Substitutions in a minibinder against a Salinimonas Hpt domain-containing protein

Target, an Hpt domain-containing protein from Salinimonas: MSDTPITFNREGALQRLMNNETLLNRILEIFFGQAETRLSDIRQDIQQGRYSDAQATTHGLKGSAGEVGAERLHRCLGDLEKALKENSAQAEELYKVAVVEYQQFSQQAR

Starting minibinder: SSKAERKAAKLRQKLLKLVEKAAKTIKSKDEARAWFERVLKENPGFSGLSGPFLEAVLEDFLDSVQ

Predicted starting complex, target first:
């Protein structure tokens, strides 16, 4: 398996769900119904200095991204989560990267 | 993949198999919803899985019963 993440690994996500395409489509629908609100909450918490709250939301979104095969988004949410745990100033830049990767995932998966 | 990710993958597959088996015997949506809630309450590992996954599994489960 390649260690280079791609924007959308649909086949990998399907395999982890025992090839249940209906289930994957339901998960994707729910993911897209929630993800933009989660990203907005993360941004607001970073802006207000609430890095622990931002980290918790990032952790949840990271797990969901992994489930749907959003590998690049999953990786950058992992980097963001680490920066938030460390109270690193890099969190703002890593958040912007996560938004870009989300948009690319959305274009491929919707 | 991390140890936590492999554990989550095993928990997801375990829950999916439990739901598949329950769908063969449970014949009402009210019973299915109660069963699913009880399984999550009795198995904290499952309740830690992602919200989109758990919601989708419940929807699929309810659609499989009358």
């Amino acid at each position: 398996m390649s260690d280079t993440p791609i924007t959308f690994n649909r086949e990998g996500a399907l395999q982890r769900l025992m090839n249940n395409e209906t289930l994957l489509n339901r998960i994707l629908e729910i993911f897209f119904g929630q993800a933009e609100t989660r990203l907005s909450d993360i941004r607001q918490d970073i802006q207000q200095g609430r890095y622990s709250d931002a980290q918790a939301t990032t952790h949840g979104l990271k797990g969901s991204a992994g489930e749907v095969g959003a590998e690049r988004l999953h990786r950058c949410l992992g980097d963001l989560e680490k920066a938030l745990k460390e109270n690193s100033a890099q969190a703002e830049e890593l958040y912007k990267v996560a938004v870009v990767e989300y948009q690319q995932f959305s274009q491929q998966a919707r | 993949s991390s140890k936590a990710e492999r554990k989550a993958a095993k928990l997801r597959q375990k829950l999916l198999k439990l739901v598949e088996k329950a769908a063969k015997t449970i014949k009402s949506k009210d019973e299915a919803r109660a069963w699913f809630e009880r399984v999550l309450k009795e198995n904290p590992g499952f309740s830690g899985l992602s919200g989109p996954f758990l919601e989708a599994v419940l929807e699929d489960f309810l659609d499989s019963v009358q």

All structures were computed, and every verdict on binding rests on a prediction about the interface rather than a measurement.

1. The first variant carried p.Gln13Arg + p.Glu59Gln. In the starting binder, Gln13 grazed target Arg16, and Glu59 formed a salt bridge with target Arg26. The pair was predicted to be tolerated, and the starting design remained the current lead. Arg13 packed against target Met18, while Gln59 rested on Arg26 without a charge pair. Either that bridge mattered little or the new packing offset its loss.

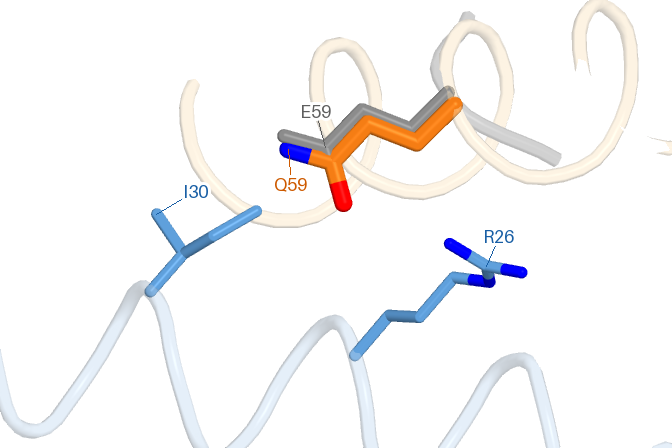
The p.Glu59Gln site beside target Arg26 and Ile30, with the old side chain in gray, the new one in orange and target residues in blue. Throughout, dashed lines are the polar contacts of just the one model drawn; a bond that most other predictions lack is treated as absent in the text.

2. The substitution p.Ala56Phe enlarged a residue of binder helix 4 that sat against target Arg26 and Ile27. This variant scored far below the current lead. No reliable binding arrangement was predicted, probably because a rigid aromatic ring could not fit where a methyl group had been.

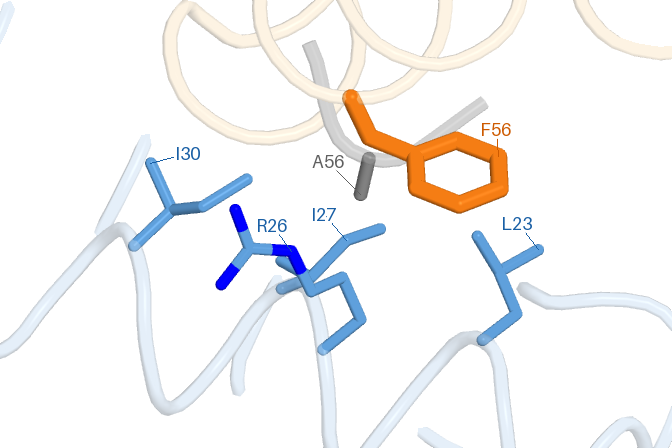
The p.Ala56Phe site with target Leu23, Arg26, Ile27 and Ile30.

3. In p.Lys3Pro + p.Asp60Asn, Lys3 of binder helix 1 had no persistent target contact, whereas Asp60 of helix 4 was salt-bridged to target Arg26. The combination was predicted to be advantageous and became the current lead. Pro3 also stayed clear of the target, and Asn60 packed against Arg26. A neutral amide may have sufficed because binder Glu59 and Asp63 still offered negative charge, but the gain could not be assigned to either substitution.

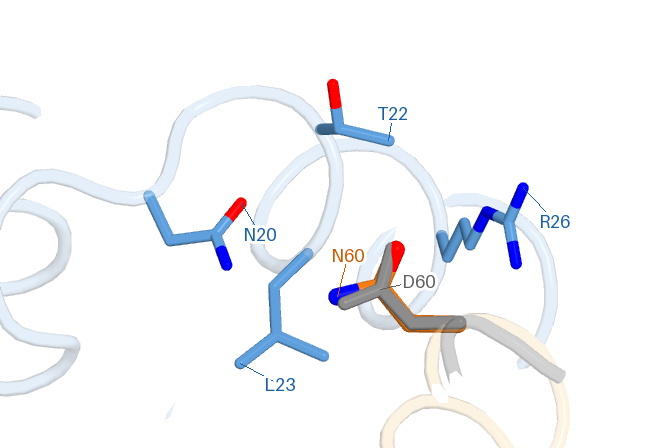
The p.Asp60Asn site with target Asn20, Thr22, Leu23 and Arg26.

4. The variant p.Glu59Asp + p.Asp63Phe altered two binder partners of target Arg26: Glu59 packed against it and made a hydrogen bond involving backbone, and Asp63 formed a salt bridge. The pair was predicted to be harmful. Asp59 made a salt bridge with Arg26, but Phe63 found no lasting contact, and binder Asn60 shifted from Arg26 to target Leu23. Trading a charge pair for an unused ring was a plausible cost.

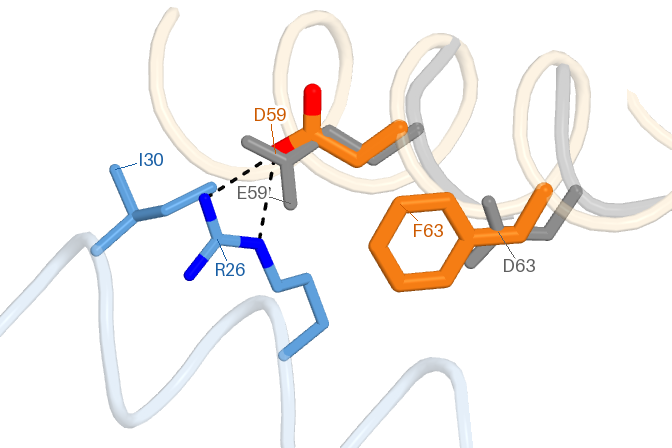
The p.Glu59Asp + p.Asp63Phe sites with target Arg26 and Ile30.

5. Binder Phe53, on helix 4, lay against target Leu17 and was changed alone in p.Phe53Asp. The result was predicted to be severely damaging, and no dependable complex emerged. A carboxylate is costly to strip of water and probably could not replace an aromatic ring against leucine.

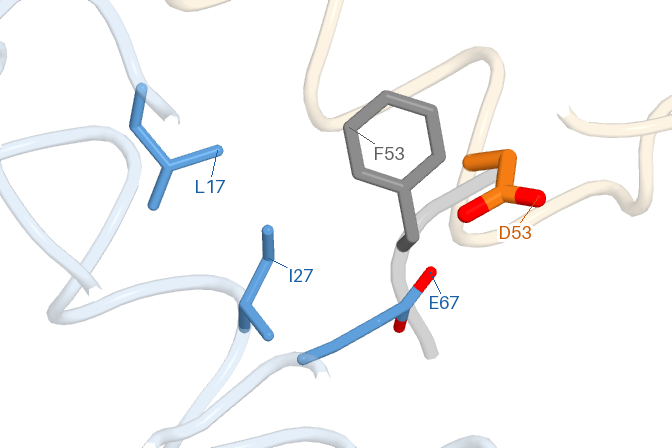
The p.Phe53Asp site with target Leu17, Ile27 and Glu67.

6. Next came p.Leu16Met + p.Ala56Tyr. Leu16 of binder helix 1 had contacted target Leu17, Met18 and Leu23, and Ala56 had contacted target Arg26 and Ile27. The variant scored far below the current lead. Met16 only brushed Met18, and Tyr56 lay on Leu23 and Arg26. Binder Phe53 moved from Leu17 to Leu23, and binder Val57 lost Leu23. The tyrosine may have displaced its neighbours, although the methionine could also have contributed.

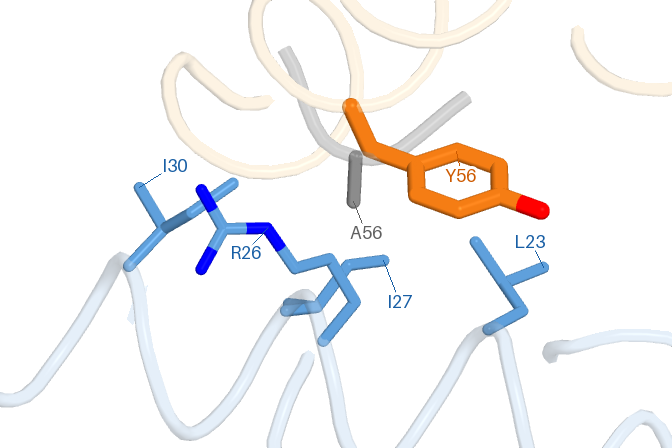
The p.Ala56Tyr site with target Leu23, Arg26, Ile27 and Ile30.

7. The pair p.Phe53Lys + p.Asn60Phe replaced the binder residues resting on target Leu17 and Arg26, respectively. It was predicted to be very harmful, and the binder could not be placed with confidence. As in variant 5, a charge at position 53 probably suited the nonpolar surface poorly, though the effect of Phe60 was not separated.

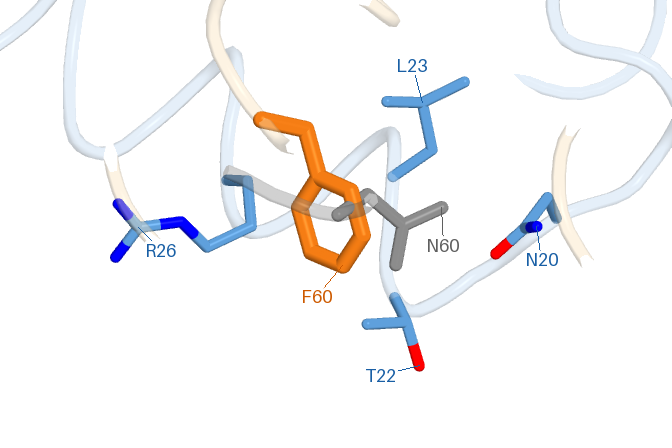
The p.Asn60Phe site with target Asn20, Thr22, Leu23 and Arg26.

8. The single substitution p.Pro52Ile changed a residue at the start of binder helix 4 that touched target Ile30 and Ser64. It scored above the current lead and replaced it. Ile52 kept both contacts and added target Ile27, Phe31 and Glu67. Binder Arg12 exchanged its salt bridge with Glu67 for a hydrogen bond to the backbone of target Arg16. The branched side chain probably filled a largely hydrophobic hollow that proline had only partly occupied.

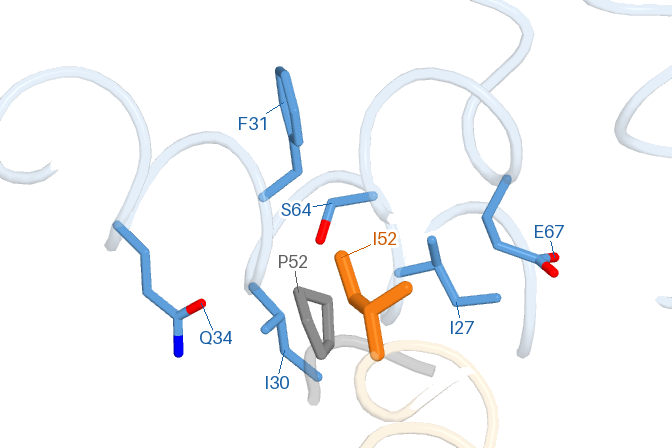
The p.Pro52Ile site with target Ile27, Ile30, Phe31, Gln34, Ser64 and Glu67.

9. Before p.Ala56Leu + p.Glu59Gln, Ala56 met target Arg26 and Ile27, and Glu59 both packed against Arg26 and paired with its charge. The variant was predicted to be harmless but no improvement, and was not retained. Leu56 additionally reached target Leu23 and Ile30, while Gln59 hydrogen-bonded to Arg26 and touched Ile30. Binder Leu16 and Val57 both lost Leu23, so the leucine seemed to redistribute packing more than add to it.

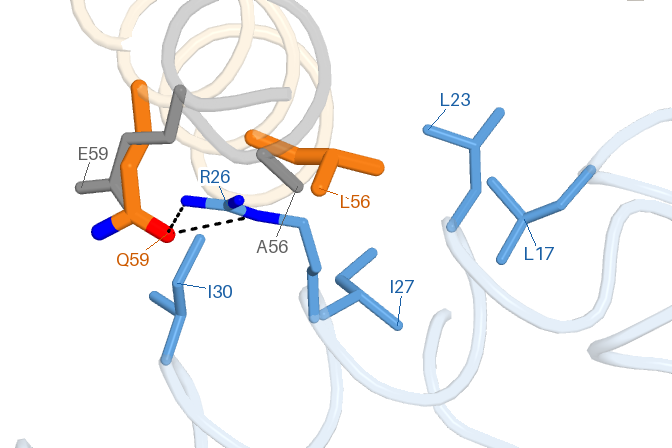
The p.Ala56Leu + p.Glu59Gln sites with target Leu17, Leu23, Arg26, Ile27 and Ile30.

10. The same positions were varied in p.Ala56Ile + p.Glu59Asp, again starting from an alanine against target Arg26 and Ile27 and a glutamate bridged to Arg26. This combination was predicted to be highly damaging. The modelling produced no credible complex to inspect. Isoleucine branches right next to the backbone and may have clashed where leucine could turn aside, but this variant alone did not exclude a role for Asp59.

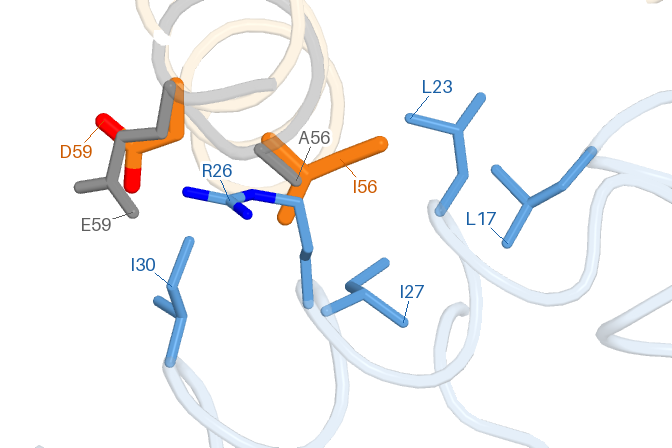
The p.Ala56Ile + p.Glu59Asp sites with target Leu17, Leu23, Arg26, Ile27 and Ile30.

11. In p.Phe53Asn + p.Asp63Ser, the outgoing phenylalanine covered target Leu17 and Leu23, and the aspartate was salt-bridged to target Arg26. The variant scored well below the current lead, by a large margin. Asn53 left both leucines and made a backbone-mediated hydrogen bond with target Glu67, which binder Ser50 no longer contacted. Ser63 scarcely reached Arg26. Even an uncharged polar residue appeared unsuitable at position 53, although the lost bridge may have added to the decline.

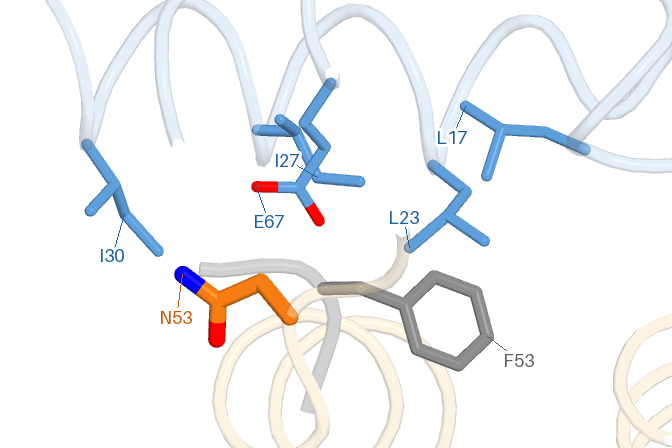
The p.Phe53Asn site with target Leu17, Leu23, Ile27, Ile30 and Glu67.

12. The variant p.Ala56Leu + p.Glu59Asp returned to the alanine beside target Arg26 and Ile27 and the glutamate paired with Arg26. It was predicted to be tolerated, leaving the current lead unchanged. Leu56 packed as in variant 9, binder Leu16 and Val57 again lost target Leu23, and Asp59 kept the salt bridge. Since variant 10 differed only at position 56, its decline traced to isoleucine in place of leucine, suggesting that shape mattered as well as size.

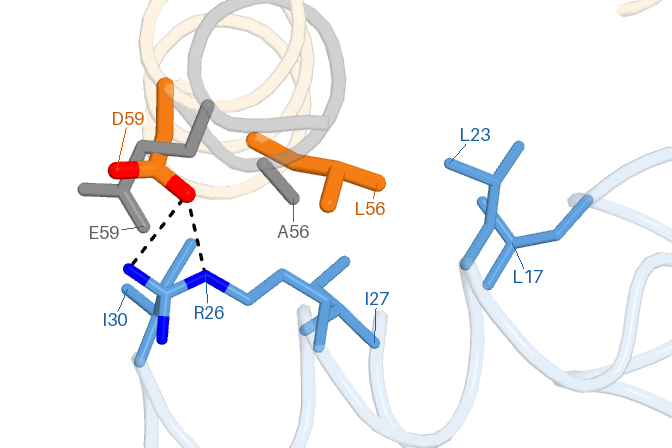
The p.Ala56Leu + p.Glu59Asp sites with target Leu17, Leu23, Arg26, Ile27 and Ile30.

13. Ser50, in the binder loop before helix 4, touched and hydrogen-bonded to target Glu67. The substitution p.Ser50His scored level with the current lead and was not carried forward. His50 packed against target Gly63 and Glu67 without the hydrogen bond, so broader contact apparently compensated for it.

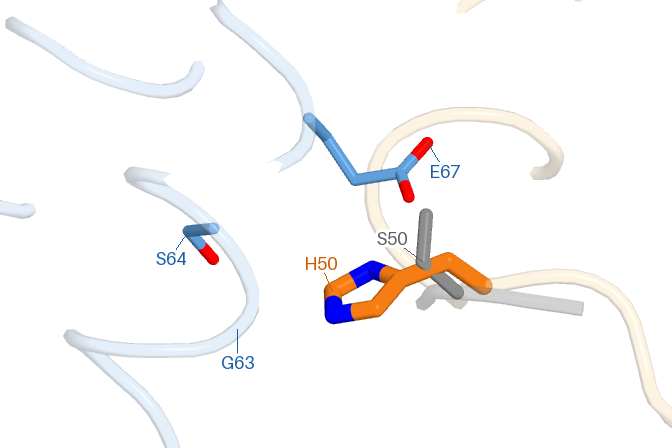
The p.Ser50His site with target Gly63, Ser64 and Glu67.

14. The pair p.Val57Gly + p.Asp63Tyr changed a helix 4 valine lying on target Leu23 and the aspartate bridged to target Arg26. It was predicted to be damaging. Gly57 hardly reached Leu23, and Tyr63 packed against Arg26. Binder Asn60 lost its hold on Arg26, while binder Arg12 regained its bridge to target Glu67 but approached the like-charged target Arg16. Lost packing, the lost Arg26 bridge or a less stable helix could each have contributed.

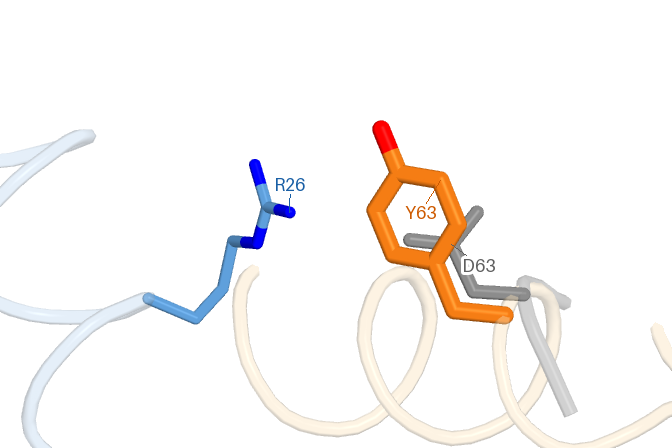
The p.Asp63Tyr site with target Arg26.

15. In p.Leu16Phe + p.Ile52Val, Leu16 had rested on target Met18 and Leu23, and Ile52 on target Ile27, Ile30, Phe31, Ser64 and Glu67. The variant scored far below the current lead. Phe16 kept the leucine's partners, Val52 no longer reached Phe31, and binder Asn60 stopped packing on target Arg26. An underfilled hollow or crowding by the ring was possible, but these modest contact changes did not fully explain so large a drop.

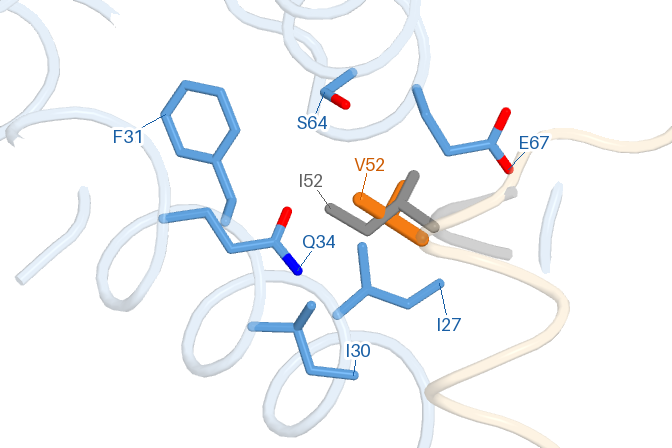
The p.Ile52Val site with target Ile27, Ile30, Phe31, Gln34, Ser64 and Glu67.

16. The substitutions p.Val57Phe + p.Asn60Gln enlarged the valine on target Leu23 and the asparagine that packed and hydrogen-bonded with target Arg26. Together they were predicted to be harmful. Gln60 stayed on Arg26 and hydrogen-bonded to the Leu23 backbone, but Phe57 only skimmed Leu23, and binder Leu16 lost it. As in variant 14, weaker packing from position 57 may have been responsible, though neither substitution was tested alone.

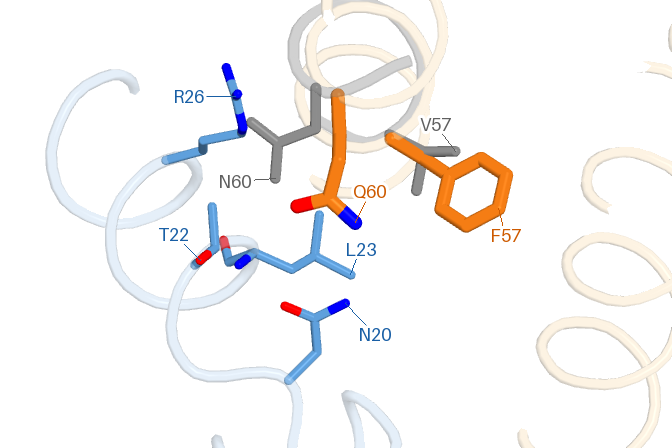
The p.Val57Phe + p.Asn60Gln sites with target Asn20, Thr22, Leu23 and Arg26.

17. The variant p.Ile52Thr + p.Ala56Asn replaced the isoleucine lodged among target Ile27, Ile30, Phe31, Ser64 and Glu67, and the alanine against target Arg26 and Ile27. It was predicted to be strongly damaging, with no trustworthy docked arrangement. Both substitutions brought polar groups to a mostly nonpolar surface, where they probably lacked hydrogen-bonding partners.

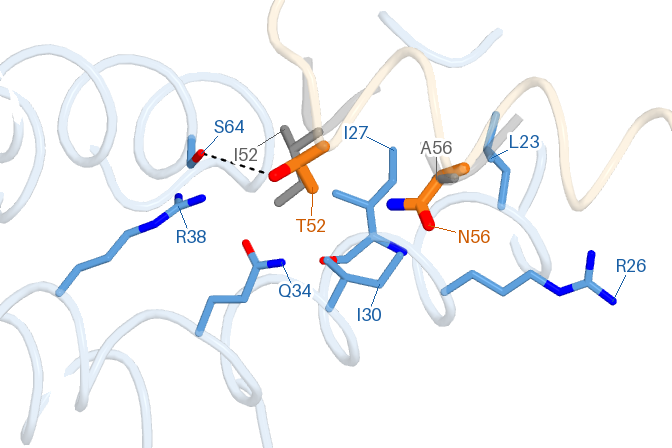
The p.Ile52Thr + p.Ala56Asn sites with target residues including Arg26, Ile27, Ile30 and Ser64.

18. Glu55 of binder helix 4, which leaned on target Ile30, was shortened in p.Glu55Ser. The substitution was predicted to be harmless, and the current lead stood. Ser55 made only a glancing contact with Ile30, but binder Glu59 now packed there and may have covered the loss.

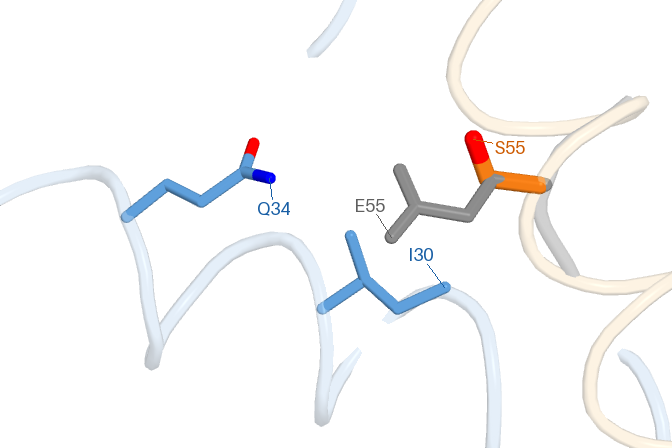
The p.Glu55Ser site with target Ile30 and Gln34.

19. In p.Gln13Lys + p.Ala56Gly, Gln13 of binder helix 1 had grazed target Met18, and Ala56 had packed against target Arg26 and Ile27. The pair was predicted to be helpful and became the current lead. Lys13 packed on Met18, while Gly56 lightly touched target Leu23, Arg26, Ile27 and Ile30. Binder Asn60 left Arg26 to hydrogen-bond with target Thr22 and pack on Leu23, and binder Phe53 gained target Glu67. Removing the methyl group may have let helix 4 settle more favorably, and lysine's long chain suited methionine, but their contributions were not separated.

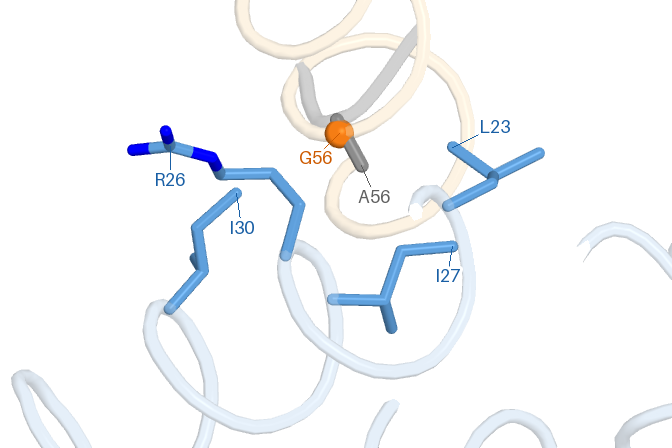
The p.Ala56Gly site with target Leu23, Arg26, Ile27 and Ile30.

Variant 19 was the best design overall. It carried p.Lys3Pro + p.Gln13Lys + p.Pro52Ile + p.Ala56Gly + p.Asp60Asn, had a confidently predicted interface and scored far above the starting binder.

Final minibinder: SSPAERKAAKLRKKLLKLVEKAAKTIKSKDEARAWFERVLKENPGFSGLSGIFLEGVLENFLDSVQ

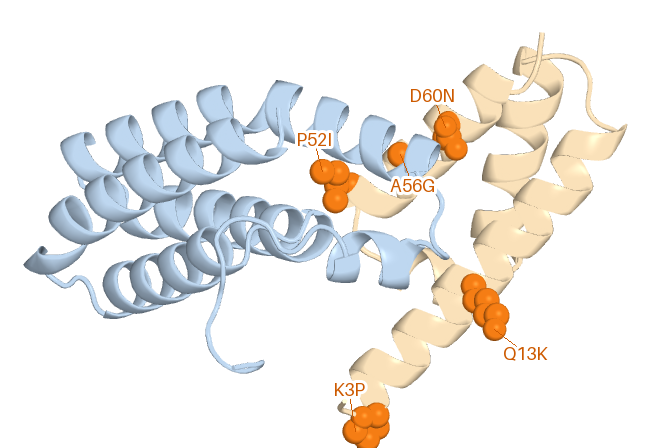
The final complex, with the target in pale blue, the binder in pale orange and side chains differing from the start as orange spheres.

The predictions favored a hydrophobic center built mainly from binder helix 4. They preferred isoleucine at position 52, reaching target Ile27, Ile30 and Phe31, and phenylalanine at position 53, against target Leu17. Binder Val57 on target Leu23 and binder Leu16 on target Leu17, Met18 and Leu23 completed the patch. Variants replacing either of those two scored lower, although each carried a second substitution. Binder position 56 suited glycine or alanine and accepted leucine without gain.

Around this center, the predictions favored polar residues. Binder Asp63 was best kept paired with target Arg26, while position 59 accepted glutamate, aspartate or glutamine. The best design also placed Asn60 against target Thr22, Lys13 on target Met18, Arg12 at the backbone of target Arg16, and Ser50 at target Glu67. Binder positions 50 and 55 each tolerated the replacement tried. The choices the predictions most clearly disfavored were charged or polar residues at position 53, aromatic rings or isoleucine at position 56, and, on the evidence of paired substitutions only, valine or threonine at position 52.